# Changing an antibody Fv against biotin carboxyl carrier protein

The target was the biotin carboxyl carrier protein of Eubacterium acetyl-CoA carboxylase, possibly a single domain of it: MGIDDIKNLIREVSQADIDTFEYEENNTRVYISKNSGGNNVSENISTEKNITKTDIADINMDNKEENINEKEIISPLVGTVYLAPGENEEPFVSVGDKIEKGQIVAIVEAMKLMNEIEADCSGTLKKICVKNGEAVEYAQSLFIIEE

The starting Fv, numbered sequentially along each chain, was: VH: EVQLQQSGAELVKPGASVKLSCTASGFSSGYSFTHWVKQRPEQGLEWIGRINAEDGDTKYDPKFQGKATITADTSSNTAYLQLSSLTSEDTAVYYCARKYGFKYWGQGTTLTVSS VL: DIVLTQSQKFMSTSVGDRVSVTCKASQNINFFLAWYQQKPGQSPKALIYSARRRQSGVPDRFTGSGSGTDFTLTISNVQSEDLAEYFCQQVGSGLLTFGGGTKLEIK

Structure prediction before any mutation:
């Protein structure tokens, strides 16, 4: 883990809506504590767990609630998610798009039946949490929308 | 504001080539697909093809292979439709469209092929 | 090739009526169908995507229905400004073909 990776981690942690952050991998442990302001860094952490403590100490994190105008669009069933009608085809939505409630944003295929996934809120698409063709679980986050 | 602005009307002779343009503004940086559609006078809509400007990948209806060439310039957010060996059958309005479900359409470019 | 057939080329109706425009696909296209309105002298306007979802700003008197091979665009309480040609389109994978169009006249 290089110094640039640590700088990016600090930036992400300072933007997250959490007060403390702790991560351990192999012989390395990362602990960050903050008193105010930031975005949610746990997104990055929940997917990889590759942050170290040895280079970072006493960094405070803001309460997430001030920045939580984000909503998740989740999978209502277990299956395979598709972000486009077919392989190498135009996707239903892209990051930065304005999304309207009721808009179709993905398909989850279960038992050879295609299930449309609707946005249950309106806003701007901030993140696509899954890859095309990925297996997804009930209630797994597929998209993050900023209202 | 999302907008697709197409180049102006063209009057050309049979056998010539023409290059029509479609410039996009207000779209998110992650979106790169542009479609081209032909509409002859008093006739329906025909999908010509599309380009993914991110990687240059194109797809055409077989009826337009050899006739149409779709290209893009990402630095100017502009897609192009080149039509070659023009005949009277190419006289039409040409539209560009973007987003799944062809949510956005350009204003159209009238091409007239006449001697 | 997927062929979309709009069997009604012309339709005539009156303000306040309910009219249905049909579109048949030559093979199963699930819900990957869009509907467009084109008023005289204008560019096409997106009405419906995914067979039944209205685009932003489209009045709720426009509804789409169907899946698989048989699709319908229904206009309830027809208004004089609904004078237009209506096209269906396959918007899934492969060749994104259009139906032949249905011209709606308002008496």
């Amino acid at each position: 883990m290089g110094i640039d990776d640590i700088k990016n981690l600090i930036r992400e942690v300072s933007q997250a809506d959490i007060d403390t952050f702790e991560y351990e991998e192999n012989n390395t442990r990362v602990y960050i504590s903050k008193n105010s302001g930031g975005n949610n860094v746990s997104e990055n952490i929940s997917t990889e767990k590759n942050i170290t403590k040895t280079d970072i100490a006493d960094i405070n994190m803001d309460n997430k609630e001030e920045n939580i105008n984000e909503k998740e669009i989740i999978s209502p069933l277990v299956g395979t998610v598709y972000l486009a009608p077919g392989e190498n085809e135009e996707p239903f939505v892209s990051v930065g798009d304005k999304i309207e409630k009721g808009q179709i944003v993905a398909i989850v295929e279960a038992m050879k039946l295609m299930n449309e996934i609707e946005a249950d809120c309106s806003g701007t698409l901030k993140k696509i949490c899954v890859k095309n063709g990925e297996a997804v679980e009930y209630a797994q986050s597929l998209f993050i929308i900023e209202e | 504001e999302v907008q697709l602005q197409q180049s102006g009307a063209e009057l050309v002779k049979p056998g010539a080539s023409v290059k029509l343009s479609c410039t996009a503004s207000g779209f998110s940086s992650g979106y790169s697909f542009t479609h081209w559609v032909k509409q002859r006078p008093e006739q329906g809509l025909e999908w010509i093809g599309r380009i993914n400007a991110e990687d240059g990948d194109t797809k055409y209806d077989p009826k337009f292979q050899g006739k149409a060439t779709i290209t893009a310039d990402t630095s100017s957010n502009t897609a192009y439709l080149q039509l070659s060996s023009l005949t009277s059958e190419d006289t039409a309005v040409y539209y560009c469209a973007r987003k799944y479900g062809f949510k956005y359409w350009g204003q159209g470019t009238t091409l007239t092929v006449s001697s | 090739d997927i062929v979309l057939t709009q069997s009604q080329k012309f339709m005539s109706t009156s303000v306040g009526d309910r009219v249905s425009v049909t579109c048949k696909a030559s093979q199963n296209i699930n819900f990957f169908l869009a509907w467009y309105q084109q008023k005289p002298g204008q560019s096409p306007k997106a009405l419906i995507y995914s067979a039944r979802r209205r685009q932003s700003g489209v009045p709720d008197r426009f509804t789409g229905s169907g899946s698989g091979t048989d699709f319908t665009l229904t206009i309830s309480n027809v208004q004089s400004e609904d004078l237009a040609e209506y096209f269906c389109q396959q918007v899934g994978s492969g060749l994104l073909t259009f139906g032949g169009g249905t011209k709606l006249e308002i008496k």

All structures, and all verdicts on whether binding rose or fell, came from computation rather than measurement.

## Step 1: VH R50L/VL Y49L

VH R50L/VL Y49L was expected to reduce affinity sharply. In the parent, VH Arg50 in CDR-H2 hydrogen-bonded to the backbone of target Asn88. Framework residue VL Tyr49 lay against target Gln103 and Ile104 and bonded to the Ile104 backbone. A leucine side chain cannot make either bond, a plausible cause, though the variant could not be placed reliably. The parent was kept.

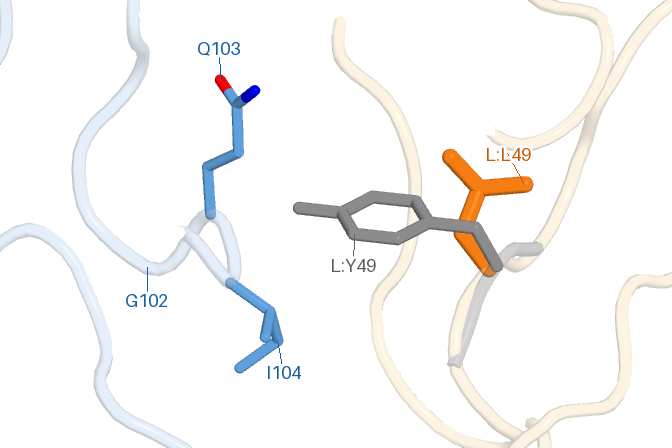
VL Y49L overlaid on the parent's pose near target Gln103 and Ile104, with the old side chain gray, the new one orange and target residues blue. These views use one predicted model apiece and draw its polar contacts as dashes; the text counts only contacts that most of the models share.

## Step 2: VL S56L/G94A

Predicted affinity was much lower with VL S56L/G94A, and both changes were dropped. VL Ser56 in CDR-L2 had hydrogen-bonded to target Glu100, and the backbone of VL Gly94 in CDR-L3 to target Glu89. Leucine lacks serine's hydroxyl and alanine restricts the backbone, but with no trustworthy pose, neither could be singled out.

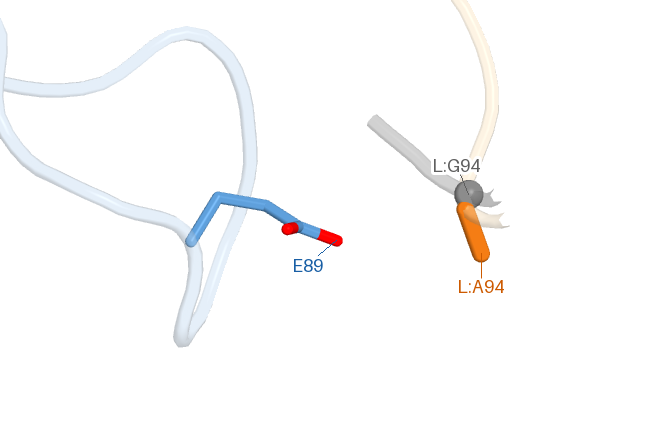
VL G94A overlaid on the parent's pose beside target Glu89.

## Step 3: VL F32T/S93D

VL F32T/S93D brought a large fall in predicted affinity and was discarded. VL Phe32 in CDR-L1 had covered a hydrophobic target patch of Pro85, Phe92, Ile107 and Met114, probably too broad for threonine. VL Ser93 had rested against target Glu89, which might repel aspartate. The variant's binding mode was uncertain.

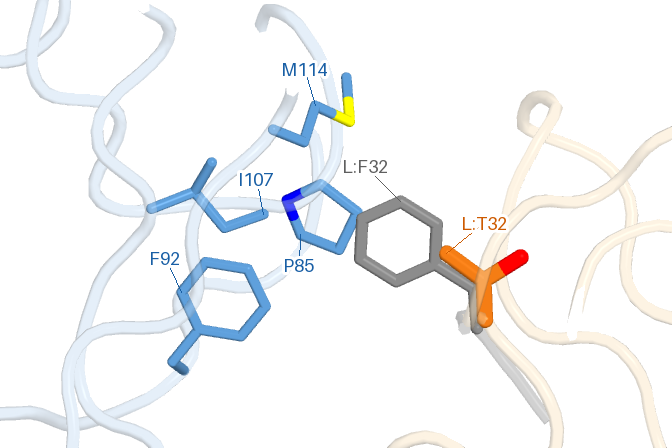
VL F32T overlaid on the parent's pose among target Pro85, Phe92, Ile107 and Met114.

## Step 4: VH F33W/VL R53H

VH F33W/VL R53H was expected to enhance affinity and became the parent. VH Trp33 in CDR-H1 lay on target Glu89, Glu90 and Pro91 as phenylalanine had, perhaps covering them better with its larger ring. VL His53 in CDR-L2 still touched target Ile104 but gave up arginine's salt bridges to Glu116 and Glu118. VH Lys99 also lost its backbone bond to target Glu90, so the contacts alone did not explain the gain.

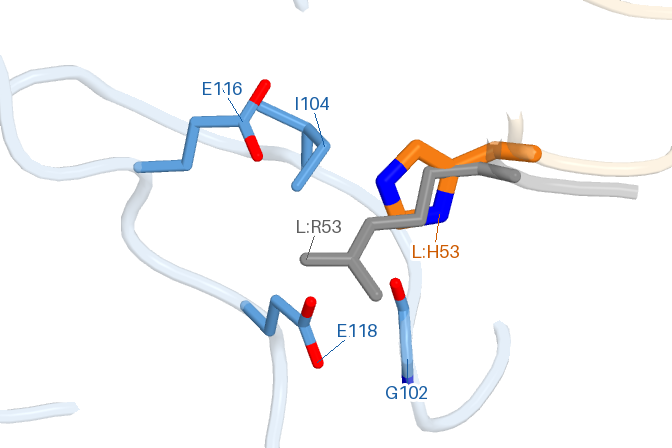
VL R53H near target Ile104, Glu116 and Glu118.

## Step 5: VH Y31F/VL N30S/G94R

With VH Y31F/VL N30S/G94R, predicted affinity was lower, so the parent stayed. VH Tyr31 had touched and hydrogen-bonded to target Glu90, whereas phenylalanine, lacking the hydroxyl, made no lasting contact. VL Ser30 lost asparagine's faint touch on target Met114. VL Arg94 kept the backbone bond to target Glu89 without adding a salt bridge, and VL His53 gained contact with target Glu118. The missing hydroxyl was a likely but unproven cause.

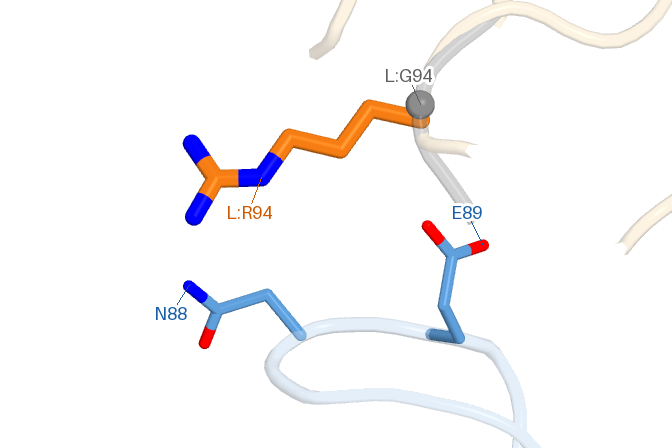
VL G94R beside target Asn88 and Glu89.

## Step 6: VL S50F/H53F/S93A

VL S50F/H53F/S93A was expected to reduce affinity and was set aside. Unlike the unengaged serine, VL Phe50 reached target Tyr82, Pro85, Ile107 and Met114. VL Phe53 left target Ile104 for Ile107, Met114 and Glu116, while VL Ala93 only grazed target Glu87 instead of resting on Glu89.

The whole pose moved. New contacts formed at target Asn88 and Glu89, but VH His35 lost its bond to target Glu90, VH Trp33 left Pro91 and VH Ser28 left Gly96. The added rings may have gained hydrophobic contact at the expense of the VH fit.

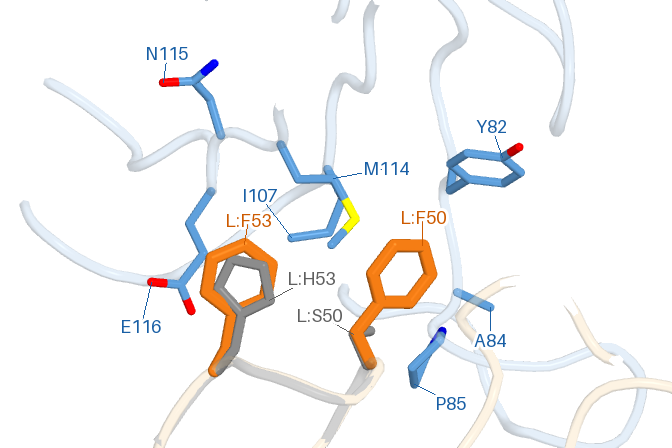
VL H53F and S50F near target Tyr82, Pro85, Ile107, Met114 and Glu116, with the parent overlaid on the new pose.

## Step 7: VL F31L/S56R

Predicted affinity fell with VL F31L/S56R, leaving the parent in place. VL Phe31 in CDR-L1 had spanned target Ile107 and Glu116, but leucine reached only Glu116. VL Arg56 leaned on target Glu100, losing serine's hydrogen bond and forming no salt bridge. Either loss could have mattered.

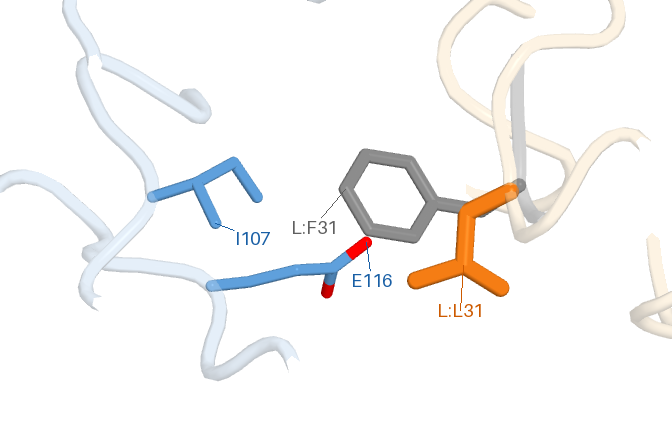
VL F31L beside target Ile107 and Glu116.

## Step 8: VL N30Y/V91I

For VL N30Y/V91I, predicted affinity was higher, and both changes were carried forward. VL Tyr30 settled against target Met114, which asparagine had only brushed. VL Ile91 in CDR-L3 remained as marginal to target Pro85 as valine had been. Aromatic rings pair well with methionine, making tyrosine the likelier contributor, although it was not tested alone.

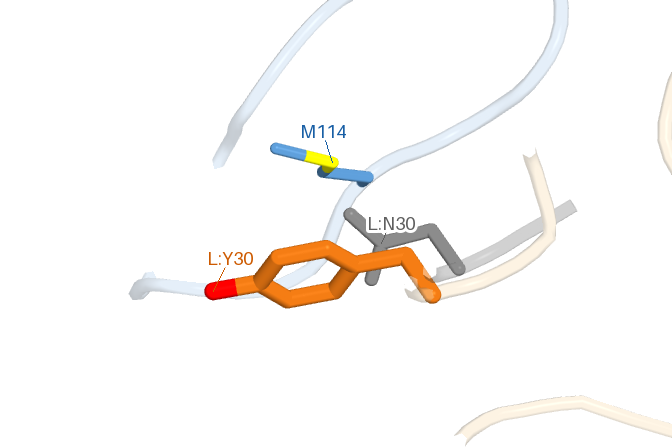
VL N30Y beside target Met114.

## Step 9: VH D55N/VL F31M/L95P

VH D55N/VL F31M/L95P was expected to enhance affinity, making it the next parent. VL Met31 contacted target Ile107, Met114 and Glu116, just as phenylalanine had in the parent. Neither VH position 55 nor VL position 95 engaged the target steadily before or after, and VL Ser93 slipped off target Glu89.

The contacts offered no clear explanation. Methionine may have fitted more flexibly, asparagine removed a negative charge from the binder of an acidic surface, and proline may have stiffened CDR-L3.

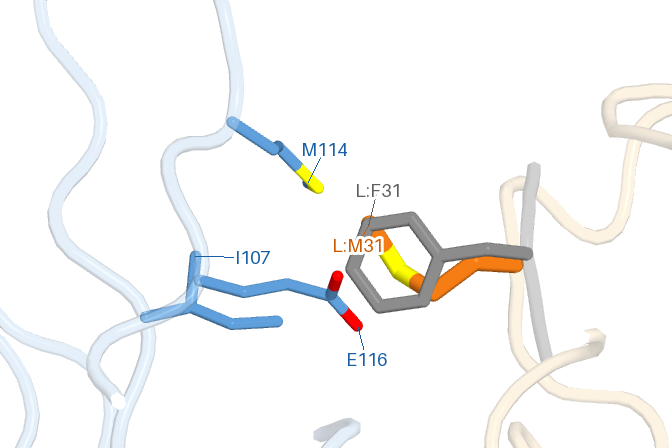
VL F31M against target Ile107, Met114 and Glu116.

## Step 10: VL M31F/H53R

VL M31F/H53R, restoring the starting residues, lowered predicted affinity and was not kept. VL Phe31 touched the same target residues as methionine. In this parent, VL His53 lay against target Ile104 and Glu118 and hydrogen-bonded to Glu116; arginine kept that packing and formed salt bridges with both glutamates. As in step 4, the version with those bridges fared worse, perhaps because exposed ion pairs barely repay the cost of shedding water. Position 53 never changed alone, however.

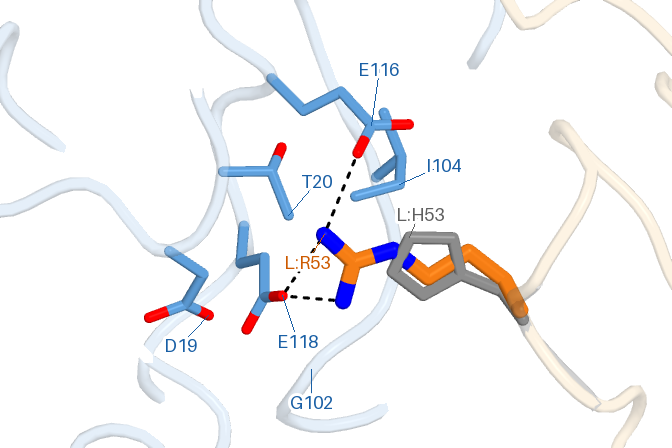
VL H53R near target Ile104, Glu116 and Glu118, with the parent overlaid on the new pose.

## Step 11: VH Y100V/VL S56G/I91T

A steep drop in predicted affinity followed VH Y100V/VL S56G/I91T, so the parent stood. VH Tyr100 in CDR-H3 had lain on target Pro85 and Phe92, its backbone bonded to Glu90. VL Ser56 and Ile91 had only skimmed target Glu100 and Pro85, respectively. That made the lost ring the main suspect, though no dependable pose emerged.

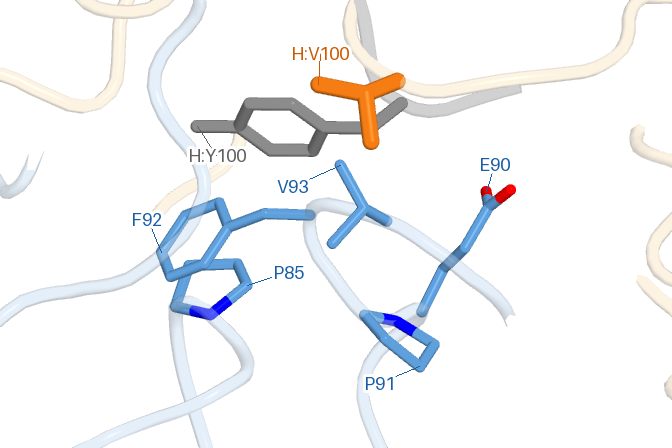
VH Y100V overlaid on the parent's pose near target Pro85, Glu90 and Phe92.

## Step 12: VH Y100L/VL Y30Q

VH Y100L/VL Y30Q was expected to reduce affinity greatly and was rejected. VH Leu100 retained tyrosine's contacts and also packed against target Glu90, while VL Gln30 largely lost hold of target Met114. So modest a shift in contacts hardly explained so large a fall. Flat rings may suit these sites better, consistent with steps 8 and 11.

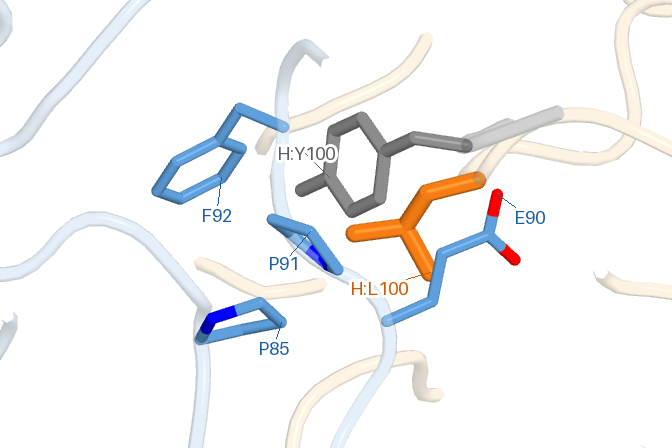
VH Y100L near target Pro85, Glu90 and Phe92.

## Step 13: VH W33T/VL Y49S/R52Q

Predicted affinity was far lower for VH W33T/VL Y49S/R52Q, and the parent was retained. The changes removed the VH Trp33 ring from target Glu89, Glu90 and Pro91, the VL Tyr49 ring from Ile104, and the VL Arg52 charge that paired with Glu116. The smaller or neutral replacements probably could not fill those roles, but the complex was too uncertain to apportion blame.

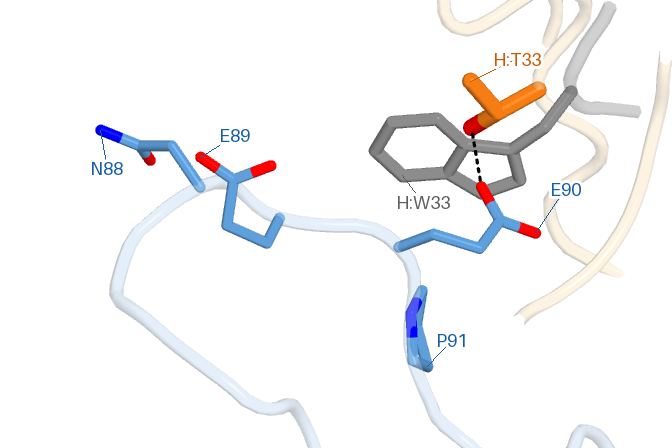
VH W33T near target Glu89, Glu90 and Pro91.

## Step 14: VH K59Y/VL R52Y

VH K59Y/VL R52Y was expected to reduce affinity and went no further. VH Lys59 in CDR-H2 had formed a salt bridge with target Glu89, and VL Arg52 in CDR-L2 with target Glu116. Neither tyrosine found a stable contact, suggesting that positive charge served at least one of these sites better.

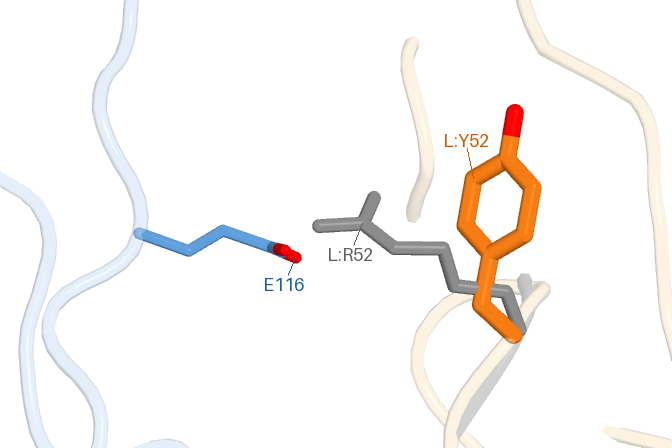
VL R52Y near target Glu116.

## Step 15: VH Y31K/W33L

With VH Y31K/W33L, predicted affinity was much lower, and the parent remained. VH Lys31 abandoned tyrosine's bond to target Glu90, instead touching Pro91 and bonding through backbone to Ser94. VH Leu33 held target Glu89 and Glu90, adding a backbone bond to the latter, but lost Pro91. VH Ser32 gained a bond to target Glu90, while VH Lys59 lost its bridge to Glu89. The new bonds apparently could not make up for the lost rings and salt bridge.

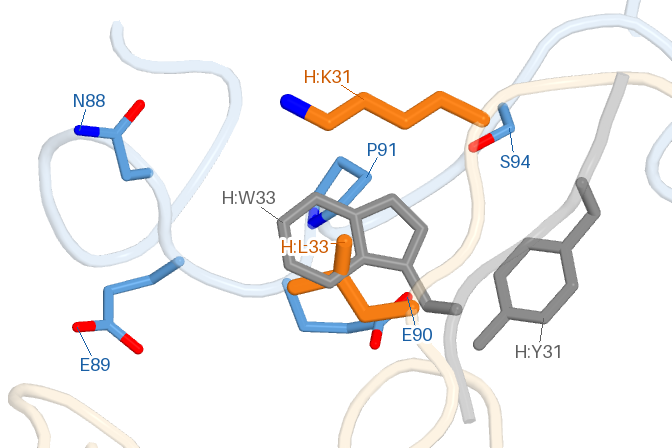
VH W33L and Y31K near target Glu89, Glu90, Pro91 and Ser94.

## What this target wants from a binder

The best design came from step 9 and carried VH F33W/D55N and VL N30Y/F31M/R53H/V91I/L95P. Its interface was modelled with confidence, and its predicted affinity was far higher than the starting Fv's.

Its sequence was: VH: EVQLQQSGAELVKPGASVKLSCTASGFSSGYSWTHWVKQRPEQGLEWIGRINAENGDTKYDPKFQGKATITADTSSNTAYLQLSSLTSEDTAVYYCARKYGFKYWGQGTTLTVSS VL: DIVLTQSQKFMSTSVGDRVSVTCKASQNIYMFLAWYQQKPGQSPKALIYSARHRQSGVPDRFTGSGSGTDFTLTISNVQSEDLAEYFCQQIGSGPLTFGGGTKLEIK

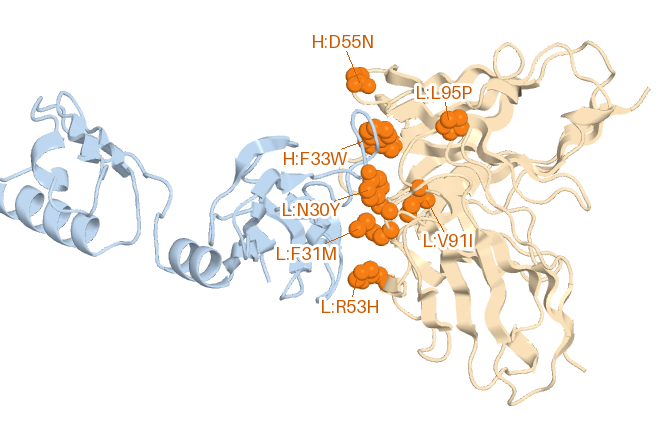
The final complex, with the target pale blue, the binder pale orange and side chains that differ from the start as orange spheres.

Changes always came in groups, so single-position preferences remained inferences. Around the target's Asn88 to Pro91 loop, the predictions favored a large ring at VH Trp33, hydrogen bonds from VH Tyr31, His35 and Arg50 and the VL Gly94 backbone, and a positive charge at VH Lys59. Nearby, VH Ser28 bonded to the backbone of target Val95 and VH Lys99 paired with Asp97; neither was varied.

Over target Pro85, Phe92, Ile107 and Met114, they favored aromatics at VH Tyr100, VL Phe32 and VL Tyr30, alongside flexible, hydrophobic VL Met31. Toward target Ile104, Glu116 and Glu118, they favored VL Tyr49, a charged VL Arg52 and a compact, polar VL His53.

They argued against shrinking the interface aromatics, stripping side chains of their hydrogen-bonding groups, crowding VL positions 50 and 53 with phenylalanines, and assuming that every target glutamate needs an arginine.